# Side-chain changes in a minibinder against a DUF1573 protein

The target is a DUF1573 domain-containing protein from the Bacteroidota/Chlorobiota group. Its site, as first modelled, consists of loops and short stretches of strand, which face an 88-residue helical minibinder.

Target sequence: MKKSLLLLALALGVSVSTYAQKAPKKGKKEVKKEVAAAPAVQGPSFEWEATNFDFGKIEQGKPQSHVFNFKNNGSEPIVITNAQASCGCTTPEWTKEPIAPGKSGFIKATYNAGSVGAFNKTVTVTANVPNSPVILTIKGEVLTKPAAPLAEPAK

Starting binder: MEELRRRIRENMASEETYELTVRILREMAERRIERIAEGRGSERTKRYAMAALRTLAQPLPEEEIERYAEERLREYRRLRREYEHHHQ

Here is the predicted structure of the unmutated complex.
Amino acid sequence: MKKSLLLLALALGVSVSTYAQKAPKKGKKEVKKEVAAAPAVQGPSFEWEATNFDFGKIEQGKPQSHVFNFKNNGSEPIVITNAQASCGCTTPEWTKEPIAPGKSGFIKATYNAGSVGAFNKTVTVTANVPNSPVILTIKGEVLTKPAAPLAEPAK
Amino acid sequence: MEELRRRIRENMASEETYELTVRILREMAERRIERIAEGRGSERTKRYAMAALRTLAQPLPEEEIERYAEERLREYRRLRREYEHHHQ
Repeated sequence: MKKSLLLLALALGVSVSTYAQKAPKKGKKEVKKEVAAAPAVQGPSFEWEATNFDFGKIEQGKPQSHVFNFKNNGSEPIVITNAQASCGCTTPEWTKEPIAPGKSGFIKATYNAGSVGAFNKTVTVTANVPNSPVILTIKGEVLTKPAAPLAEPAK
Repeated sequence: MEELRRRIRENMASEETYELTVRILREMAERRIERIAEGRGSERTKRYAMAALRTLAQPLPEEEIERYAEERLREYRRLRREYEHHHQ
């Protein structure tokens, strides 16, 4: 498969890299005729590790965070200008600087876990990619704490 | 545009990052508009141009962003025809 060929090239290192640099680097000449069928790596492009995360069962009142990592597998910088949560219960943080080709960045989502029950929340990412906005999803179920153990005296 | 720049600036780590961000977005859009004007663009080229403009111009209505892009395209086509006339 194509992944095996890429691993072989990396394993051979310098020699294959030099050879590959001379052969495949002219893909833009070949791509020039078939823009519609070209790989999705021209321009800025997110390569997400994942866009969904399930916290599972979590304790009420304990905020939980997840980091959505991505790599820029495109040819131009990614710029994130905003990340907006679907509710105030979710706080996003993200890479503020432009992300150069080949570099990585993140969106961190923190859920406050204040309301008991199942949740499904989104973070909407505004960036300079053609399929913006990008939607990231966190879900899980907040469980109530057990009732106070055996009516402990007011301690 | 002043309100748009303020909102982007507030999300950036520094004034230098803000200026770099605006430059990146503007250059991405303009290069693609020029490419379309020269007959070398595709629907993908248009989508990337709009993505850059939308990122720069949110929350402006989409139709205003499209109107800006069309005006820029017309201007590039006009300049190109003038250049071709002077170089016959």

Initially, binder helix 2 lies across target Pro77, Val79 and Pro98 and forms salt bridges with Glu76. Helix 1 reaches target Thr81 and Trp94, while helix 3 meets the target loops around Pro44 and Pro130.

All structures and binding effects described here are computed, and none is measured. Each step is compared with its parent, the best design up to that point.

## 1. Lys46Tyr and Ala69Val

Together, Lys46Tyr and Ala69Val score above the starting design and are carried forward. Neither position, in binder helices 3 and 4 respectively, holds a stable target contact before or after. The binder shifts on the target, but direct contacts do not explain the gain.

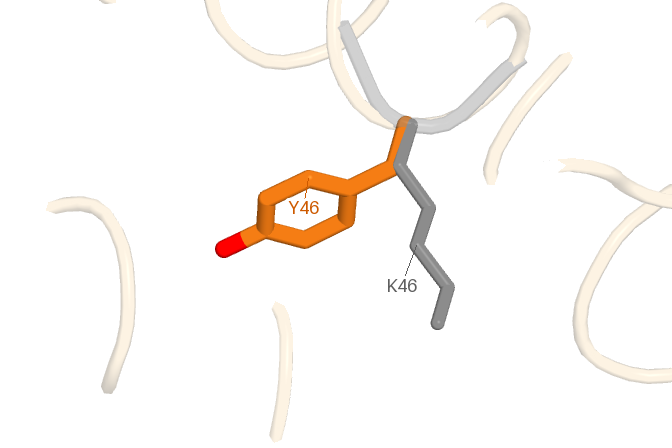
Lys46Tyr, with the old binder overlaid on the new pose and no target residue near enough to draw; close-ups show old side chains gray, new ones orange and target residues blue. Here and below, any dashes link polar atoms that lie close in one sampled model; the text follows the consensus of the predictions, so the two can differ.

## 2. Leu56Val

Leu56Val, in helix 3, scores far below the parent and is dropped. The leucine rests against target Leu12, whereas the variant cannot be placed reliably. Valine is shorter and less suited to helices, so it may fail to sustain this hydrophobic contact.

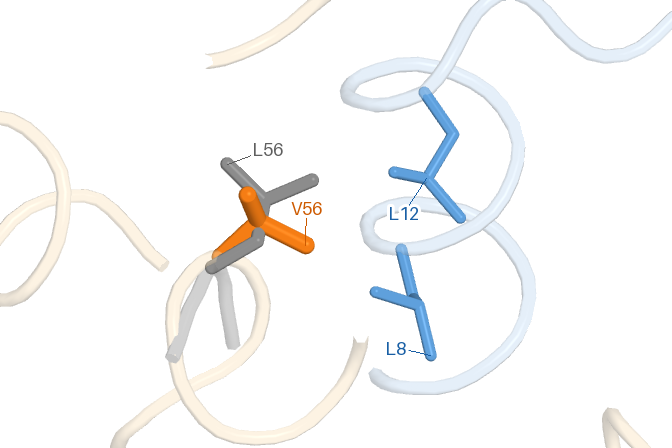
Leu56Val overlaid on the parent's pose, with target Leu8 and Leu12.

## 3. Glu64Leu

Glu64Leu, in helix 4, scores about level with the parent, which stays. A hydrogen bond to target Ser4 gives way to packing against Ser4 and Leu5, suggesting an even trade between polar and nonpolar contact.

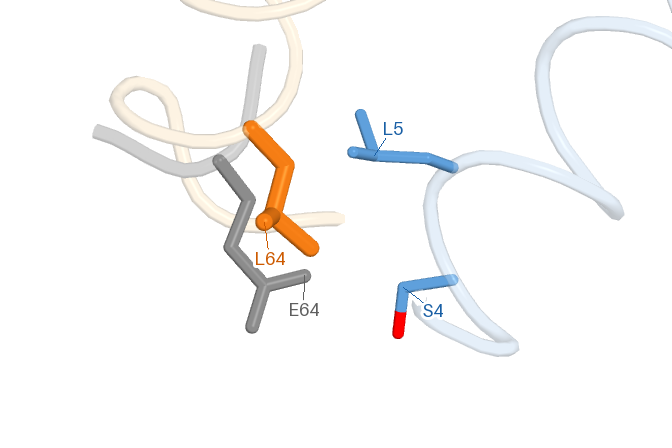
Glu64Leu beside target Ser4 and Leu5.

## 4. Asn11Leu and Glu38Gln

The pair Asn11Leu and Glu38Gln is expected to hurt greatly and is discarded. In helix 1, Asn11 hydrogen-bonds to target Asn82 and the backbone of Thr81. Leucine preserves the packing against target Trp94 but loses both bonds, and the pose moves. Binder position 38 has no lasting contact either way, so the lost bonds are the likelier cause, although neither change is tested alone.

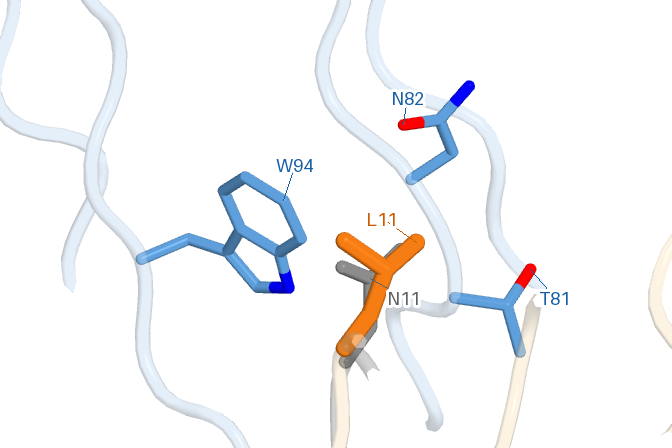
Asn11Leu with target Thr81, Asn82 and Trp94, the old binder overlaid on the new pose.

## 5. Asn11Met, Glu30Tyr and Tyr48Trp

Combining Asn11Met, Glu30Tyr and Tyr48Trp scores far below the parent, and none is kept. No dependable pose emerges. Methionine cannot reproduce the hydrogen bonds of binder Asn11. Tryptophan may fit poorly where binder Tyr48 bonds to the backbone of target Gln42 and nestles against Gly43, Pro44 and Pro130. Binder Glu30 has no stable contact to lose, but the effects cannot be separated.

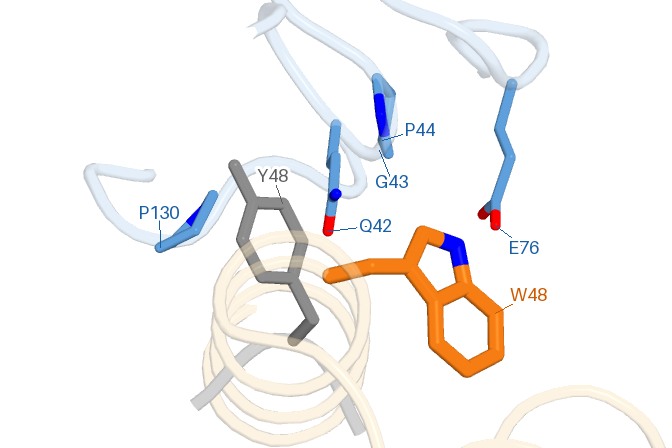
Tyr48Trp overlaid on the parent's pose, with target Gln42, Gly43, Pro44 and Pro130.

## 6. Ile24Gln

Ile24Gln, in helix 2, is expected to hurt severely and is rejected. The isoleucine covers a nonpolar patch of target Pro77, Val79 and Pro98, while the variant's placement is uncertain. Burying a polar amide there probably costs hydration without supplying hydrogen-bond partners.

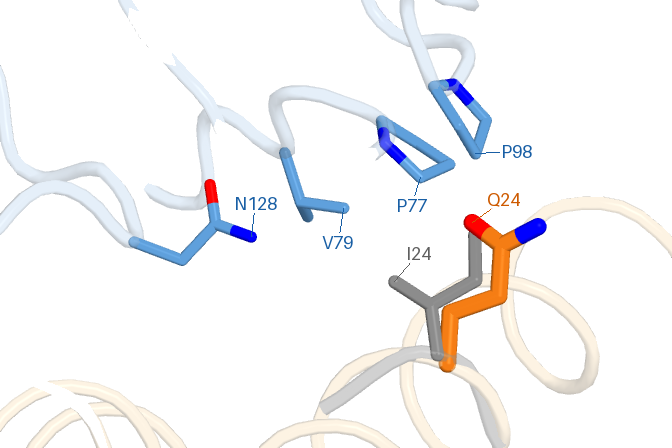
Ile24Gln overlaid on the parent's pose, with target Pro77, Val79, Pro98 and Asn128.

## 7. Ala57Glu

With Ala57Glu in helix 3, the design scores far below the parent and is set aside. The alanine only grazes target Leu8, and the variant finds no convincing pose. A larger, charged side chain plausibly cannot be accommodated beside this leucine-rich target helix.

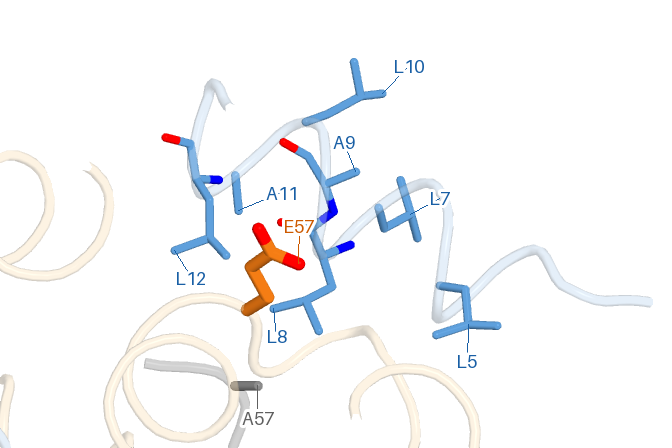
Ala57Glu overlaid on the parent's pose, with target Leu5 and Leu7 through Leu12.

## 8. Pro59Leu

Pro59Leu is expected to help, and the variant becomes the parent. Proline makes no stable contact, whereas leucine packs against target Thr81 and may also make helix 3 more regular.

As the pose shifts, binder Met28, Arg44 and Arg47 gain contacts with target Glu76, Gln42 and Pro130, respectively. Binder Asn11 loses its bond to target Asn82, and binder Ile24 and Met28 part from target Val79 and Asn128. The benefit may therefore reflect the whole rearrangement.

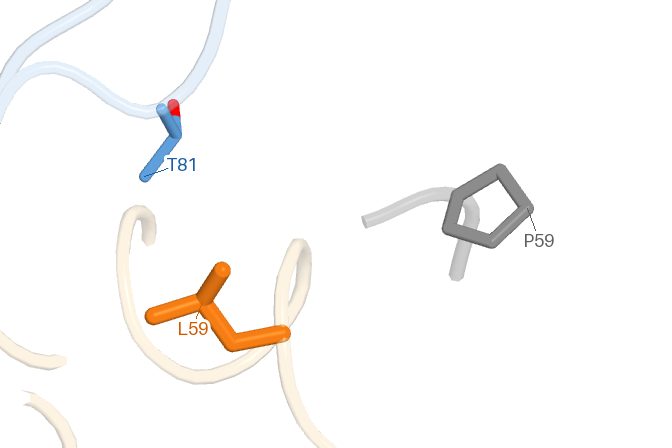
Pro59Leu with target Thr81, the old binder overlaid on the new pose.

## 9. Met28Arg

Met28Arg, in helix 2, scores far below the parent and is not retained. Methionine lies against target Pro44 and Glu76; the arginine variant cannot be positioned with confidence. Despite the nearby acid, this position seems to need nonpolar packing, perhaps because binder arginines already pair with that charge.

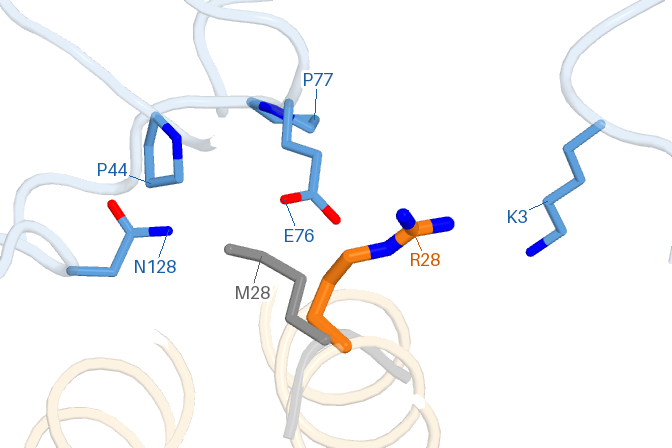
Met28Arg overlaid on the parent's pose, with target Pro44, Glu76, Pro77 and Asn128.

## 10. Arg32Lys and Ala51Asp

Arg32Lys with Ala51Asp is expected to hurt greatly, so the parent stands. Binder Arg32 forms a salt bridge with target Glu76, and Ala51, in helix 3, fits against target Val129 and Pro130. The variant has no reliable pose. Since lysine conserves the charge, placing aspartate against a nonpolar surface is the stronger suspect, though this is not isolated.

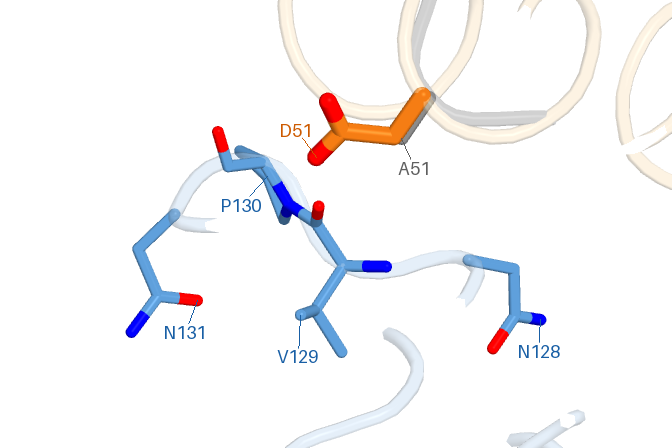
Ala51Asp overlaid on the parent's pose, with target Asn128, Val129, Pro130 and Asn131.

## 11. Thr21Ala

Thr21Ala, in helix 2, scores above the parent and is adopted. Both side chains touch target Val79, and elsewhere binder Met28 loses contact with target Glu76. No new contact explains the gain; alanine may help by favoring the helix and removing a hydroxyl from a nonpolar neighborhood.

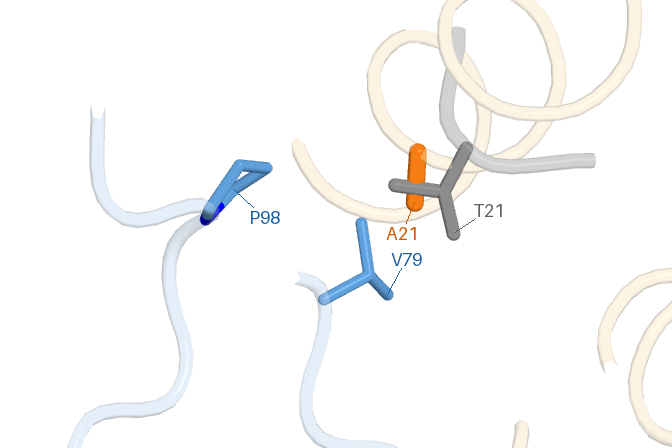
Thr21Ala beside target Val79 and Pro98.

## 12. Thr45Val, Tyr48His and Gln58Met

Thr45Val, Tyr48His and Gln58Met, all in helix 3, are together expected to make little difference and are not carried forward. Position 45 still lacks a stable contact. His48 keeps the packing against target Gly43 and Pro130, but bonds to the backbone of Gln42, where this parent's tyrosine bonds to that of Pro44. Met58 exchanges a hydrogen bond to target Thr81 for packing against Thr126.

Binder Met28 also regains target Glu76, and binder Ala51 trades target Pro130 for Asn128. Gains and losses may cancel.

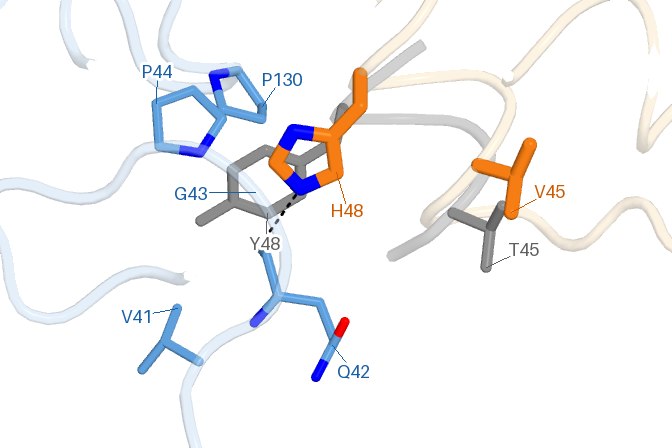
Tyr48His and Thr45Val with target Val41 through Pro44, and Pro130.

## 13. Arg7Phe and Arg54Trp

The variant carrying Arg7Phe and Arg54Trp scores below the parent and is dropped. In helix 3, Arg54 hydrogen-bonds to the backbone of target Val129, while tryptophan makes no persistent contact. Binder position 7 engages the target in neither form, so the lost bond is a plausible but unproven cause.

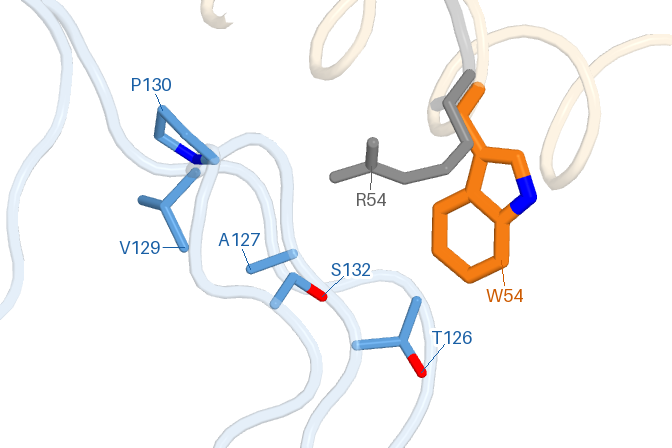
Arg54Trp with target Thr126, Ala127, Val129, Pro130 and Ser132.

## 14. Glu10Arg, Ala13Gly and Ile65Phe

Glu10Arg, Ala13Gly and Ile65Phe are jointly expected to help, and all are kept. Binder Arg10 and the loop residue Gly13 only brush target Lys96, and the alanine's contact with target Glu97 disappears. In helix 4, Phe65 reaches target Leu5, where isoleucine had no stable contact.

The pose shifts, bringing binder Ile33 onto target Leu12 and binder Ile36 onto target Leu12 and Val16. Broader hydrophobic coverage of this target helix may explain the gain, but no single change can be credited.

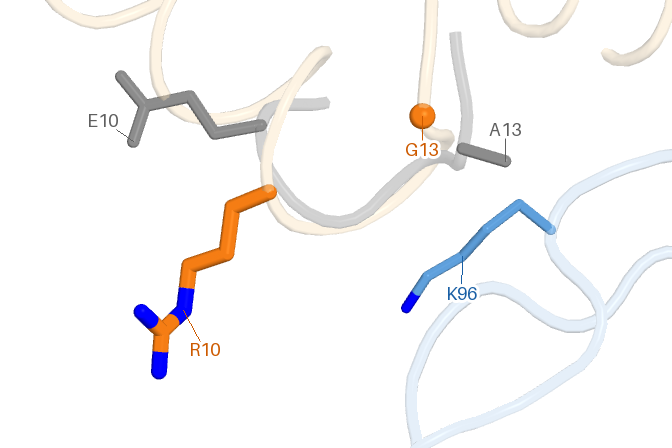
Ala13Gly and Glu10Arg with target Lys96, the old binder overlaid on the new pose.

## 15. Ile24Val

Ile24Val scores about the same as the parent, which is retained. Valine still touches target Pro77 but no longer Pro98, and binder Tyr46 loses its hydrogen bond to the backbone of target Ala9. Set against Ile24Gln, this suggests that nonpolar character matters more here than exact size.

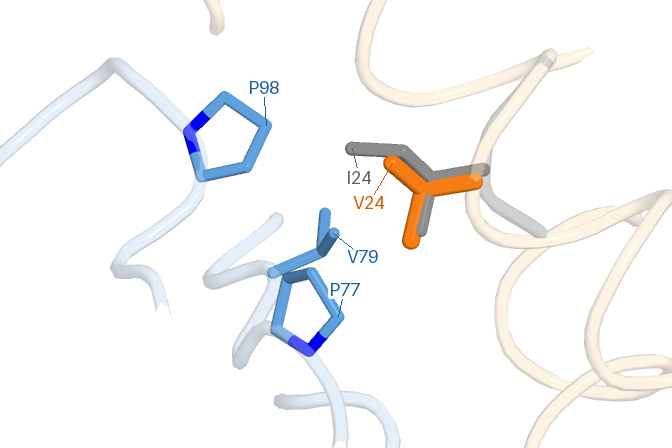
Ile24Val beside target Pro77, Val79 and Pro98.

## Final design

The best design comes from step 14 and carries Glu10Arg, Ala13Gly, Thr21Ala, Lys46Tyr, Pro59Leu, Ile65Phe and Ala69Val. It scores far above the start, and its interface is predicted with confidence. Binder Tyr46 and Val69, which had no stable contacts when introduced, now lie against the target's N-terminal helix.

Final binder: MEELRRRIRRNMGSEETYELAVRILREMAERRIERIAEGRGSERTYRYAMAALRTLAQLLPEEEFERYVEERLREYRRLRREYEHHHQ

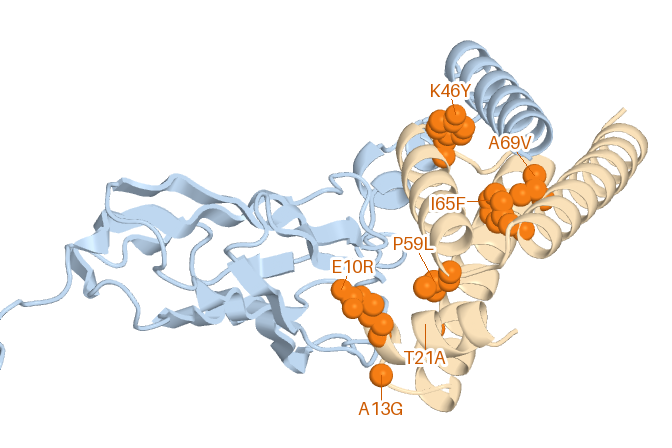
The final complex, with the target pale blue, the binder pale orange and side chains that differ from the start as orange spheres.

## What this target wants from a binder

Against the target's loops and strands, the predictions favor nonpolar binder residues: alanine at 21, isoleucine or valine at 24, methionine at 28 and leucine at 59. Around them, binder Arg31 and Arg32 pair with target Glu76, and an aromatic ring at binder position 48 meets target Gly43 and Pro130. Combined changes suggest, less firmly, keeping binder Ala51 small and preserving the hydrogen bonds from binder Asn11 and Arg54 to the target backbone.

Along the target's N-terminal helix, the predictions favor a broad hydrophobic face, including binder Ile33, Ile36, Tyr46, Phe65 and Val69, with Leu56 left intact. They disfavor shortening that leucine to valine, putting glutamine at binder position 24, or introducing charge at 28, 57 and probably 51, even where an opposite charge lies nearby.